# Fitting a nanobody to an elongation factor domain

## Strands and loops

How does a binder cover a surface that mixes greasy side chains with charged and polar ones? Burying hydrocarbon is favorable, but a polar group stripped of water needs a new partner. That was the problem posed by our target, the translation elongation factor EFTu/EF1A C-terminal domain-containing protein from the Chryseobacterium group. All structures and outcomes here were computed, not measured.

The target: MKQPSHFKALINYYSTEKGGLVSPISTGFRAAFQFPFELQTYIGVHIFEEEDLIFPGDSATLDIALINADSFLDKLYTGMDFEISDNSGIIANGIITNVYS

The starting nanobody: EVQLVESGGGLVQPGGSLRLSCAASGFTFEESMMSWVRQAPGKGLEWVAVIPGSNGAGDYVDSVKGRFTISRDNAKKSLYLQMNSLRAEDTAVYYCARREFGRFKGGFRRFPVRGQGTLVTVSS

Co-folded model of the target and the binder:
């Protein structure tokens, strides 16, 4: 089942030695997103080509779909930065480059 | 201490070109995602372009796509913006900016670190 994307972002994934990703990720990967001046985190689904992988230490431009974020969507803007975390801590940072309407 | 110094602005006619430079110091430049932002007279900051620290293509706000090119030289700790086909609406102070990423827990993100800016005026 495909999810509609809410924004496109350029994302830097930290290398394993810096406490980031421990293995490559594929499309559909879910992690917590934290945005400026917003206390609530939102689960974001990574959306990119099915045959591609994102490796620890990579940068990638990809689409994100936020889950249960309807009240927050109108606050998104191009140039907005964010952090991504999993159970082990912060694994990536990024910037929104396009907001889909 | 983080320092960003922009240069290369000036007066140019519509259709002309300028190349902006930014000298960076006080941080691990090659690991930092860098941006250009601009502020037109009487308006707020507008994000223009971003480039990753690693090997990767930059991305742009739609209004400059195809006209502007962001680039970096990690050995020289320098960020660049090549601006072609300039229009009157590109008139602004341009800032080199480093996005500041905060801690996941317990904090809000800090505002972007940026320099003093360089003025670009596009006028006949």
């Amino acid at each position: 089942m495909k999810q509609p994307s809410h924004f496109k972002a350029l994302i830097n994934y930290y290398s394993t030695e810096k406490g980031g990703l421990v293995s490559p990720i594929s499309t559909g990967f879910r992690a917590a997103f934290q945005f400026p001046f917003e206390l609530q985190t939102y689960i974001g689904v990574h959306i990119f080509e099915e045959e591609d992988l994102i490796f620890p230490g990579d940068s990638a431009t990809l689409d994100i779909a936020l889950i249960n974020a309807d009240s927050f969507l109108d606050k998104l803007y191009t140039g907005m930065d964010f952090e991504i975390s999993d159970n082990s801590g912060i694994i990536a940072n990024g910037i929104i480059t396009n907001v889909y309407s | 201490e983080v320092q960003l110094v922009e240069s290369g602005g000036g007066l140019v006619q519509p259709g002309g070109s300028l190349r902006l430079s930014c000298a960076a110091s006080g941080f691990t430049f090659e690991e930092s995602m860098m941006s250009w932002v601009r502020q037109a007279p009487g308006k707020g900051l507008e994000w223009v372009a971003v480039i990753p620290g690693s090997n990767g293509a930059g991305d742009y706000v739609d209004s400059v796509k195809g006209r502007f090119t962001i680039s970096r030289d990690n050995a020289k700790k320098s960020l660049y913006l090549q601006m072609n086909s300039l229009r009157a609406e590109d008139t602004a102070v341009y800032y080199c900016a480093r996005r500041e990423f905060g801690r996941f827990k317990g904090g809000f993100r800090r505002f972007p670190v940026r320099g003093q800016g360089t003025l670009v005026t596009v006028s006949s």

Residues were numbered sequentially along each chain, not by antibody convention. Each design was made from, and compared with, the best so far, which we will call the reference.

## CDR2 and the flanking loops

We began in the binder's CDR2 with aspartate 59 to asparagine, and predicted affinity was far lower. Asp59 had rested against target Thr97 and hydrogen-bonded to it, whereas the variant could not be placed reliably. Asparagine is similar in shape but neutral, suggesting that the charge mattered.

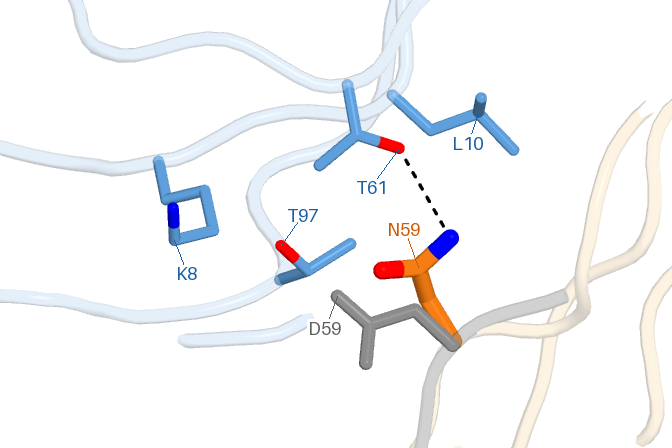
Aspartate 59 (gray) to asparagine (orange), with target Lys8, Leu10, Thr61 and Thr97 in blue. The close-ups each come from a single predicted structure, whose polar contacts are dashed; the description keeps to bonds found in a majority of the models.

Serine 54 to leucine in CDR2, with arginine 109 to histidine in CDR3, ranked about the same. Both positions were peripheral: the first lost a faint contact with target Ser59, and the second went from grazing target Phe37 to grazing Asp81.

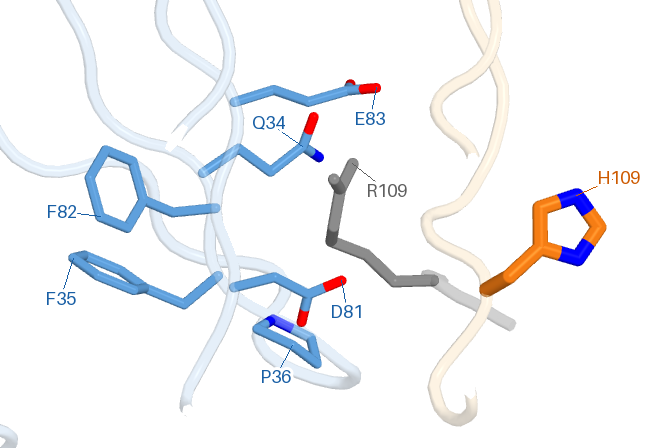
Arginine 109 to histidine, with target Pro36, Asp81 and Glu83.

Methionine 33 to leucine in CDR1, with proline 52 to tyrosine in CDR2, made a far poorer predicted binder. Met33 had covered target Leu10, Asn12 and Ile95, and Pro52 target Leu10 and Ser59. No dependable complex emerged, and neither mutation could be blamed alone.

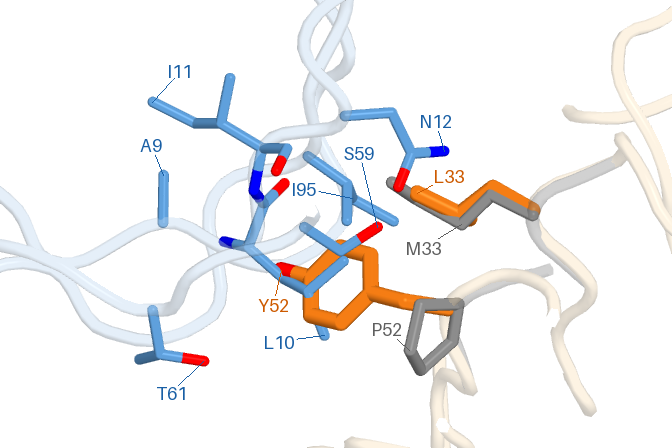
Proline 52 to tyrosine and methionine 33 to leucine, overlaid on the earlier pose with target Leu10, Asn12 and Ile95.

Within CDR2, valine 50 to isoleucine plus aspartate 59 to lysine ranked far worse. Val50 had sat against target Leu10 and Ile95; the variant's placement was uncertain. Reversing the charge near target Lys8 may have hurt, as may the extra bulk at position 50.

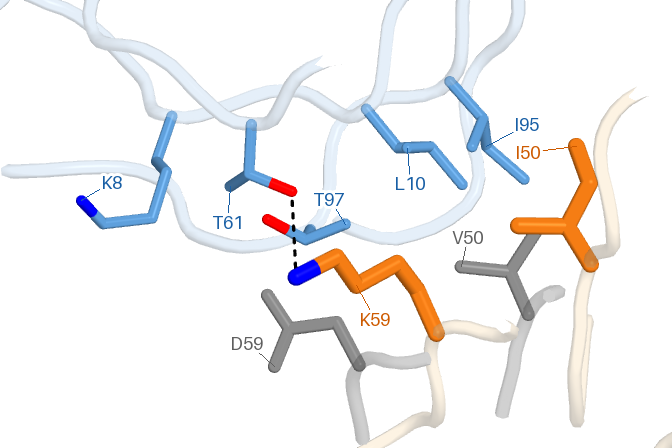
Valine 50 to isoleucine and aspartate 59 to lysine, with target Lys8, Leu10, Ile95 and Thr97.

In CDR3, phenylalanine 108 to isoleucine left predicted affinity essentially unchanged. The ring had leaned on target Leu39, while isoleucine only brushed target Phe37, so that aromatic contact seemed dispensable.

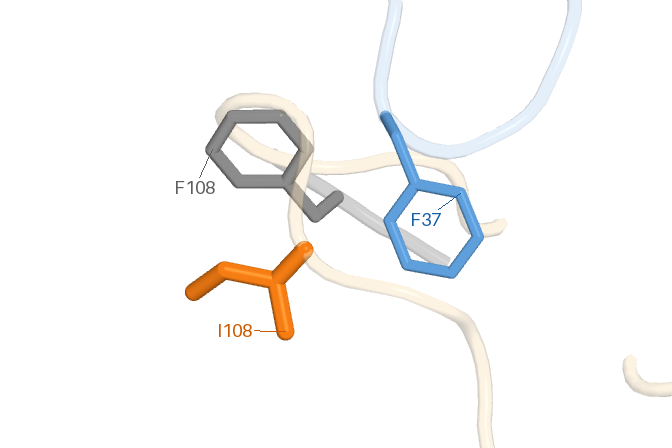
Phenylalanine 108 to isoleucine near target Phe37, with the old binder overlaid on the new pose.

Valine 50 to leucine, with phenylalanine 104 to aspartate in CDR3, was predicted to weaken binding greatly. The original residues had met hydrophobic partners, Val50 at target Leu10 and Ile95, and Phe104 at target Ile90. Reshaping one or charging the other could have been costly, but there was no trustworthy pose to inspect.

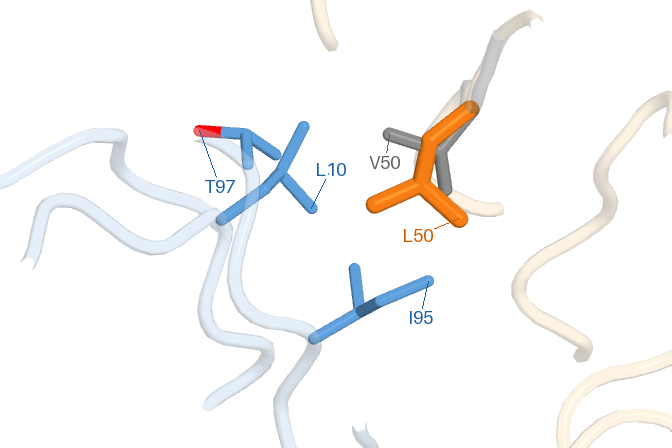
Valine 50 to leucine, overlaid on the earlier pose with target Leu10, Ile95 and Thr97.

With valine 50 to tyrosine and proline 52 to alanine, predicted affinity was much lower. Both original residues had touched target Leu10. Enlarging one and trimming the other perhaps spoiled that fit, though the new contacts could not be determined.

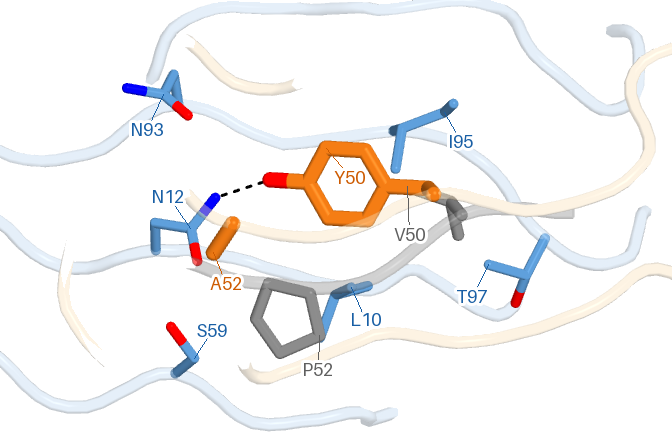
Valine 50 to tyrosine and proline 52 to alanine, with target Leu10, Ser59 and Ile95.

## CDR3 and CDR2 across the target's strands

Arginine 99 to histidine, at the base of CDR3, gave a far better predicted binder and became the reference. Arginine had found no steady partner; histidine hydrogen-bonded to target Asp81 and lay against Ile95. The binder shifted, pairing the backbone of its Arg103 with that of target Phe37 and giving up a salt bridge from its Glu31 to target Lys18. The compact ring apparently let CDR3 seat better.

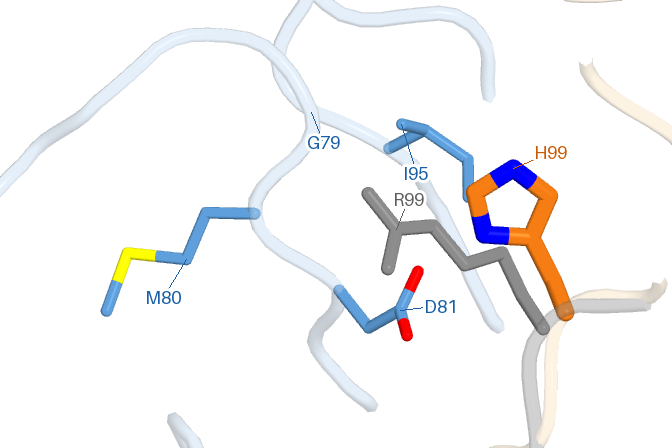
Arginine 99 to histidine, with target Gly79, Asp81 and Ile95.

Histidine 99 to leucine with arginine 103 to methionine ranked far worse. Leucine reached target Asp81, Asn93 and Gly94, but its side chain could offer no hydrogen bond. The pose moved, and Met103 merely skimmed target Glu83 where arginine had engaged target Phe37 and Leu39. Either mutation could have been responsible.

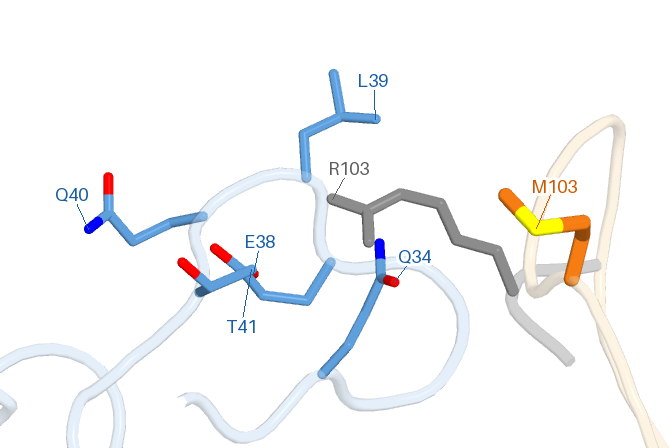
Arginine 103 to methionine, with target Gln34, Glu38 and Leu39.

Back in CDR2, aspartate 59 to serine was predicted to weaken binding sharply. In this reference, Asp59 had a salt bridge to target Lys8 besides its hydrogen bond to Thr97. Serine still touched the threonine but made neither polar interaction, and the binder shifted. As with asparagine, the missing carboxylate was the likely cause.

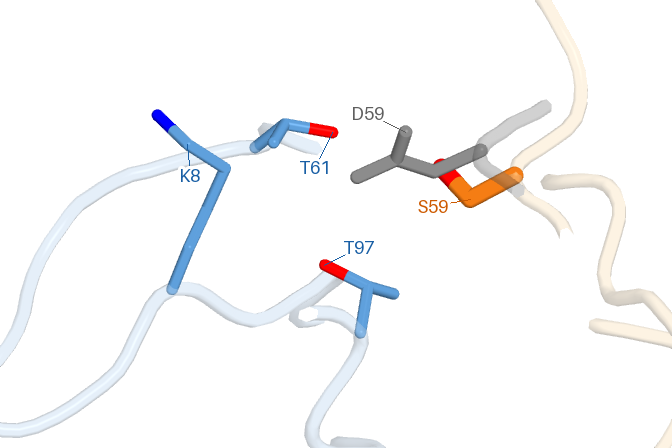
Aspartate 59 to serine, with target Lys8, Thr61 and Thr97.

Lysine 105 to arginine in CDR3 ranked level with the reference. Lysine's salt bridge to target Asp81 gave way to glancing contacts with target Pro36 and Phe37, and binder His99 lost its hydrogen bond. The contacts did not explain why these losses were tolerated.

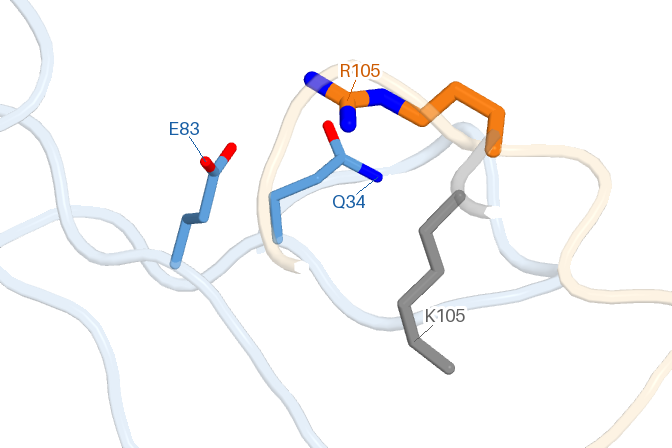
Lysine 105 to arginine near target Gln34 and Glu83, with the old binder overlaid on the new pose.

Valine 50 to threonine with serine 54 to glycine produced a much poorer predicted binder. Threonine kept valine's contact with target Leu10 and added Ile95, while glycine lost a light touch on target Ser59, and the pose changed. A hydroxyl on a greasy patch, or a looser CDR2, might have been the cost.

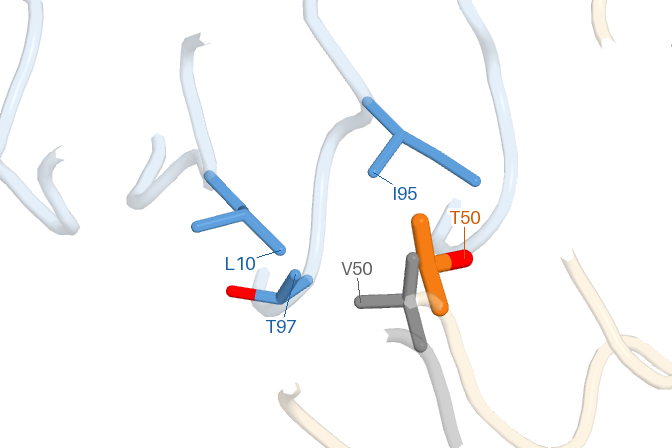
Valine 50 to threonine, with target Leu10, Ile95 and Thr97.

After glycine 102 to alanine and glycine 107 to alanine, predicted affinity was about the same. Position 102 still grazed target Glu83, and position 107 lost its marginal contact with target Phe37. CDR3 apparently had room for both methyl groups.

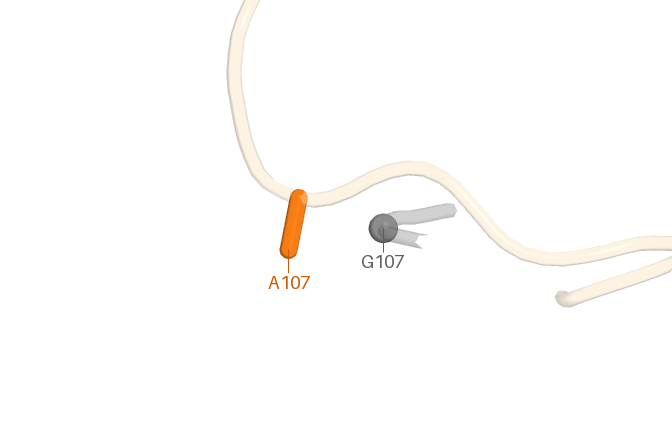
Glycine 107 to alanine, with no target residue near enough to draw.

Glycine 107 to proline made no appreciable difference to the ranking. Proline brushed target Phe37 as glycine had, suggesting that flexibility here was unnecessary. The reference still carried only the mutation to His99.

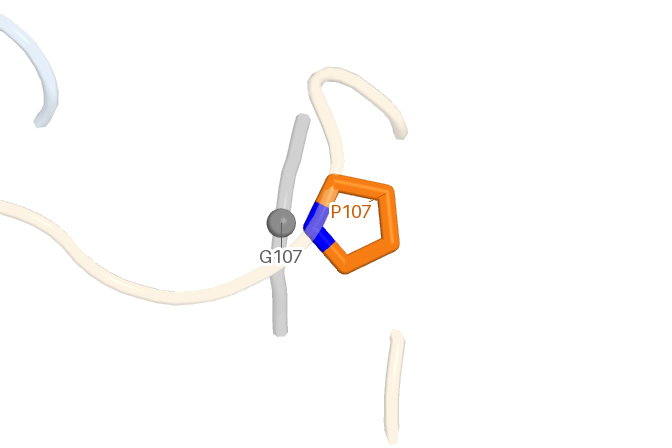
Glycine 107 to proline, with no target residue within drawing range.

## Around target Leu10 and Ile95

Proline 52 to leucine was predicted to strengthen binding and was carried forward. Proline had touched target Leu10 and Ser59; leucine kept to Leu10, while binder Asn55 gained a hydrogen bond to target Ser59. Leucine may have preserved the hydrophobic contact while letting CDR2 adjust. Tyrosine and alanine had been tried here only alongside other mutations, so their own effects remained unknown.

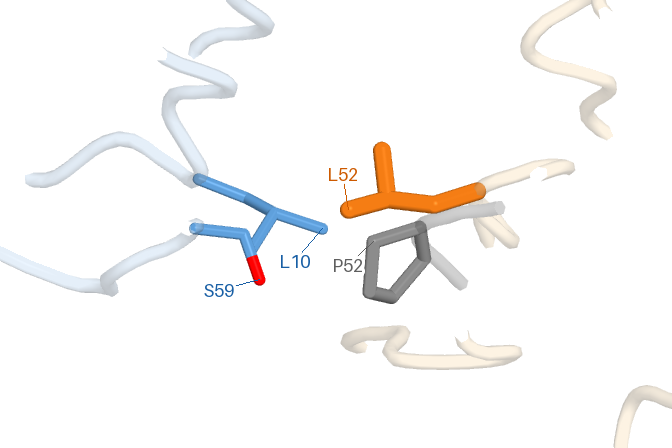
Proline 52 to leucine, with target Leu10 and Ser59.

With methionine 33 to serine and arginine 109 to aspartate, predicted affinity was higher, and both joined the reference. Methionine had covered target Asn12, Asn93 and Ile95, whereas serine scarcely reached Ile95. Position 109 grazed target Phe37 before and after. Binder Ser54 gained a hydrogen bond to target Asn12, and binder Lys105 settled against target Pro36 and Phe37. Freed space or a less positive CDR3 could have helped; the effects could not be separated.

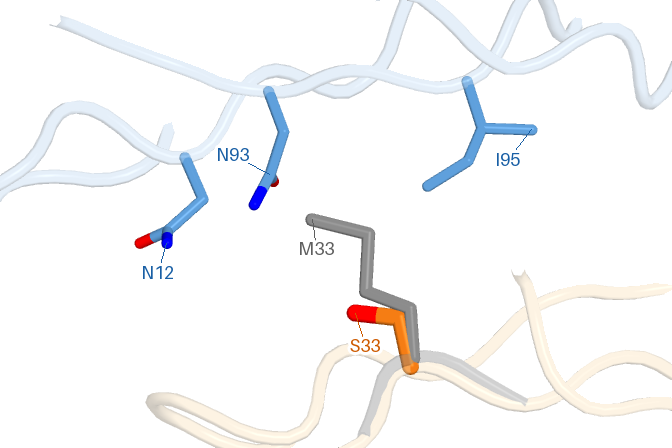
Methionine 33 to serine, with target Asn12, Asn93 and Ile95.

Histidine 99 to asparagine ranked far worse. Asparagine only grazed target Asp81 and Ile95, where histidine had packed, and it lacked the hydrogen bond. Binder Arg103 also lost its backbone pairing with target Phe37. Polarity alone seemed insufficient without the ring.

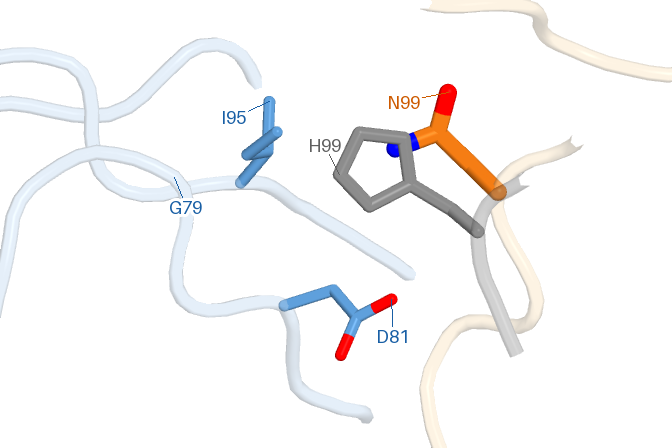
Histidine 99 to asparagine, with target Gly79, Asp81 and Ile95.

## The whole interface

The best design combined methionine 33 to serine, proline 52 to leucine, arginine 99 to histidine and arginine 109 to aspartate. It ranked far better than the start, with a confidently modelled interface.

Its sequence: EVQLVESGGGLVQPGGSLRLSCAASGFTFEESSMSWVRQAPGKGLEWVAVILGSNGAGDYVDSVKGRFTISRDNAKKSLYLQMNSLRAEDTAVYYCARHEFGRFKGGFDRFPVRGQGTLVTVSS

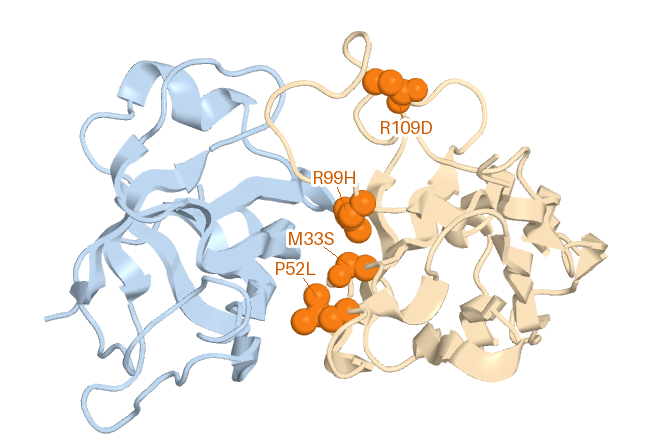
The final complex, with the target pale blue, the binder pale orange and the mutated side chains as orange spheres.

So what did this target want? The predictions favored histidine at binder position 99, against target Asp81 and Ile95. Its fit probably mattered more than its hydrogen bond, which several designs lost without penalty. They also favored aspartate at binder position 59, facing target Thr97 and Lys8, and leucine at 52, on target Leu10. Small Ser33 and acidic Asp109 helped the binder as a pair.

Around these, the binder's framework Trp47 covered target Thr78, Gly79 and Thr97, and its Phe101 lay across the target strands carrying Asp81 and Ile95. Its Arg103 and Lys105 held the target loop around Phe37. Binder positions 102, 105, 107 and 108 tolerated the mutations tried.

The predictions argued against removing the carboxylate at binder position 59 or replacing the ring at 99. They also favored keeping small, hydrophobic Val50, though less certainly: every design that altered it ranked far worse, but each carried a second mutation.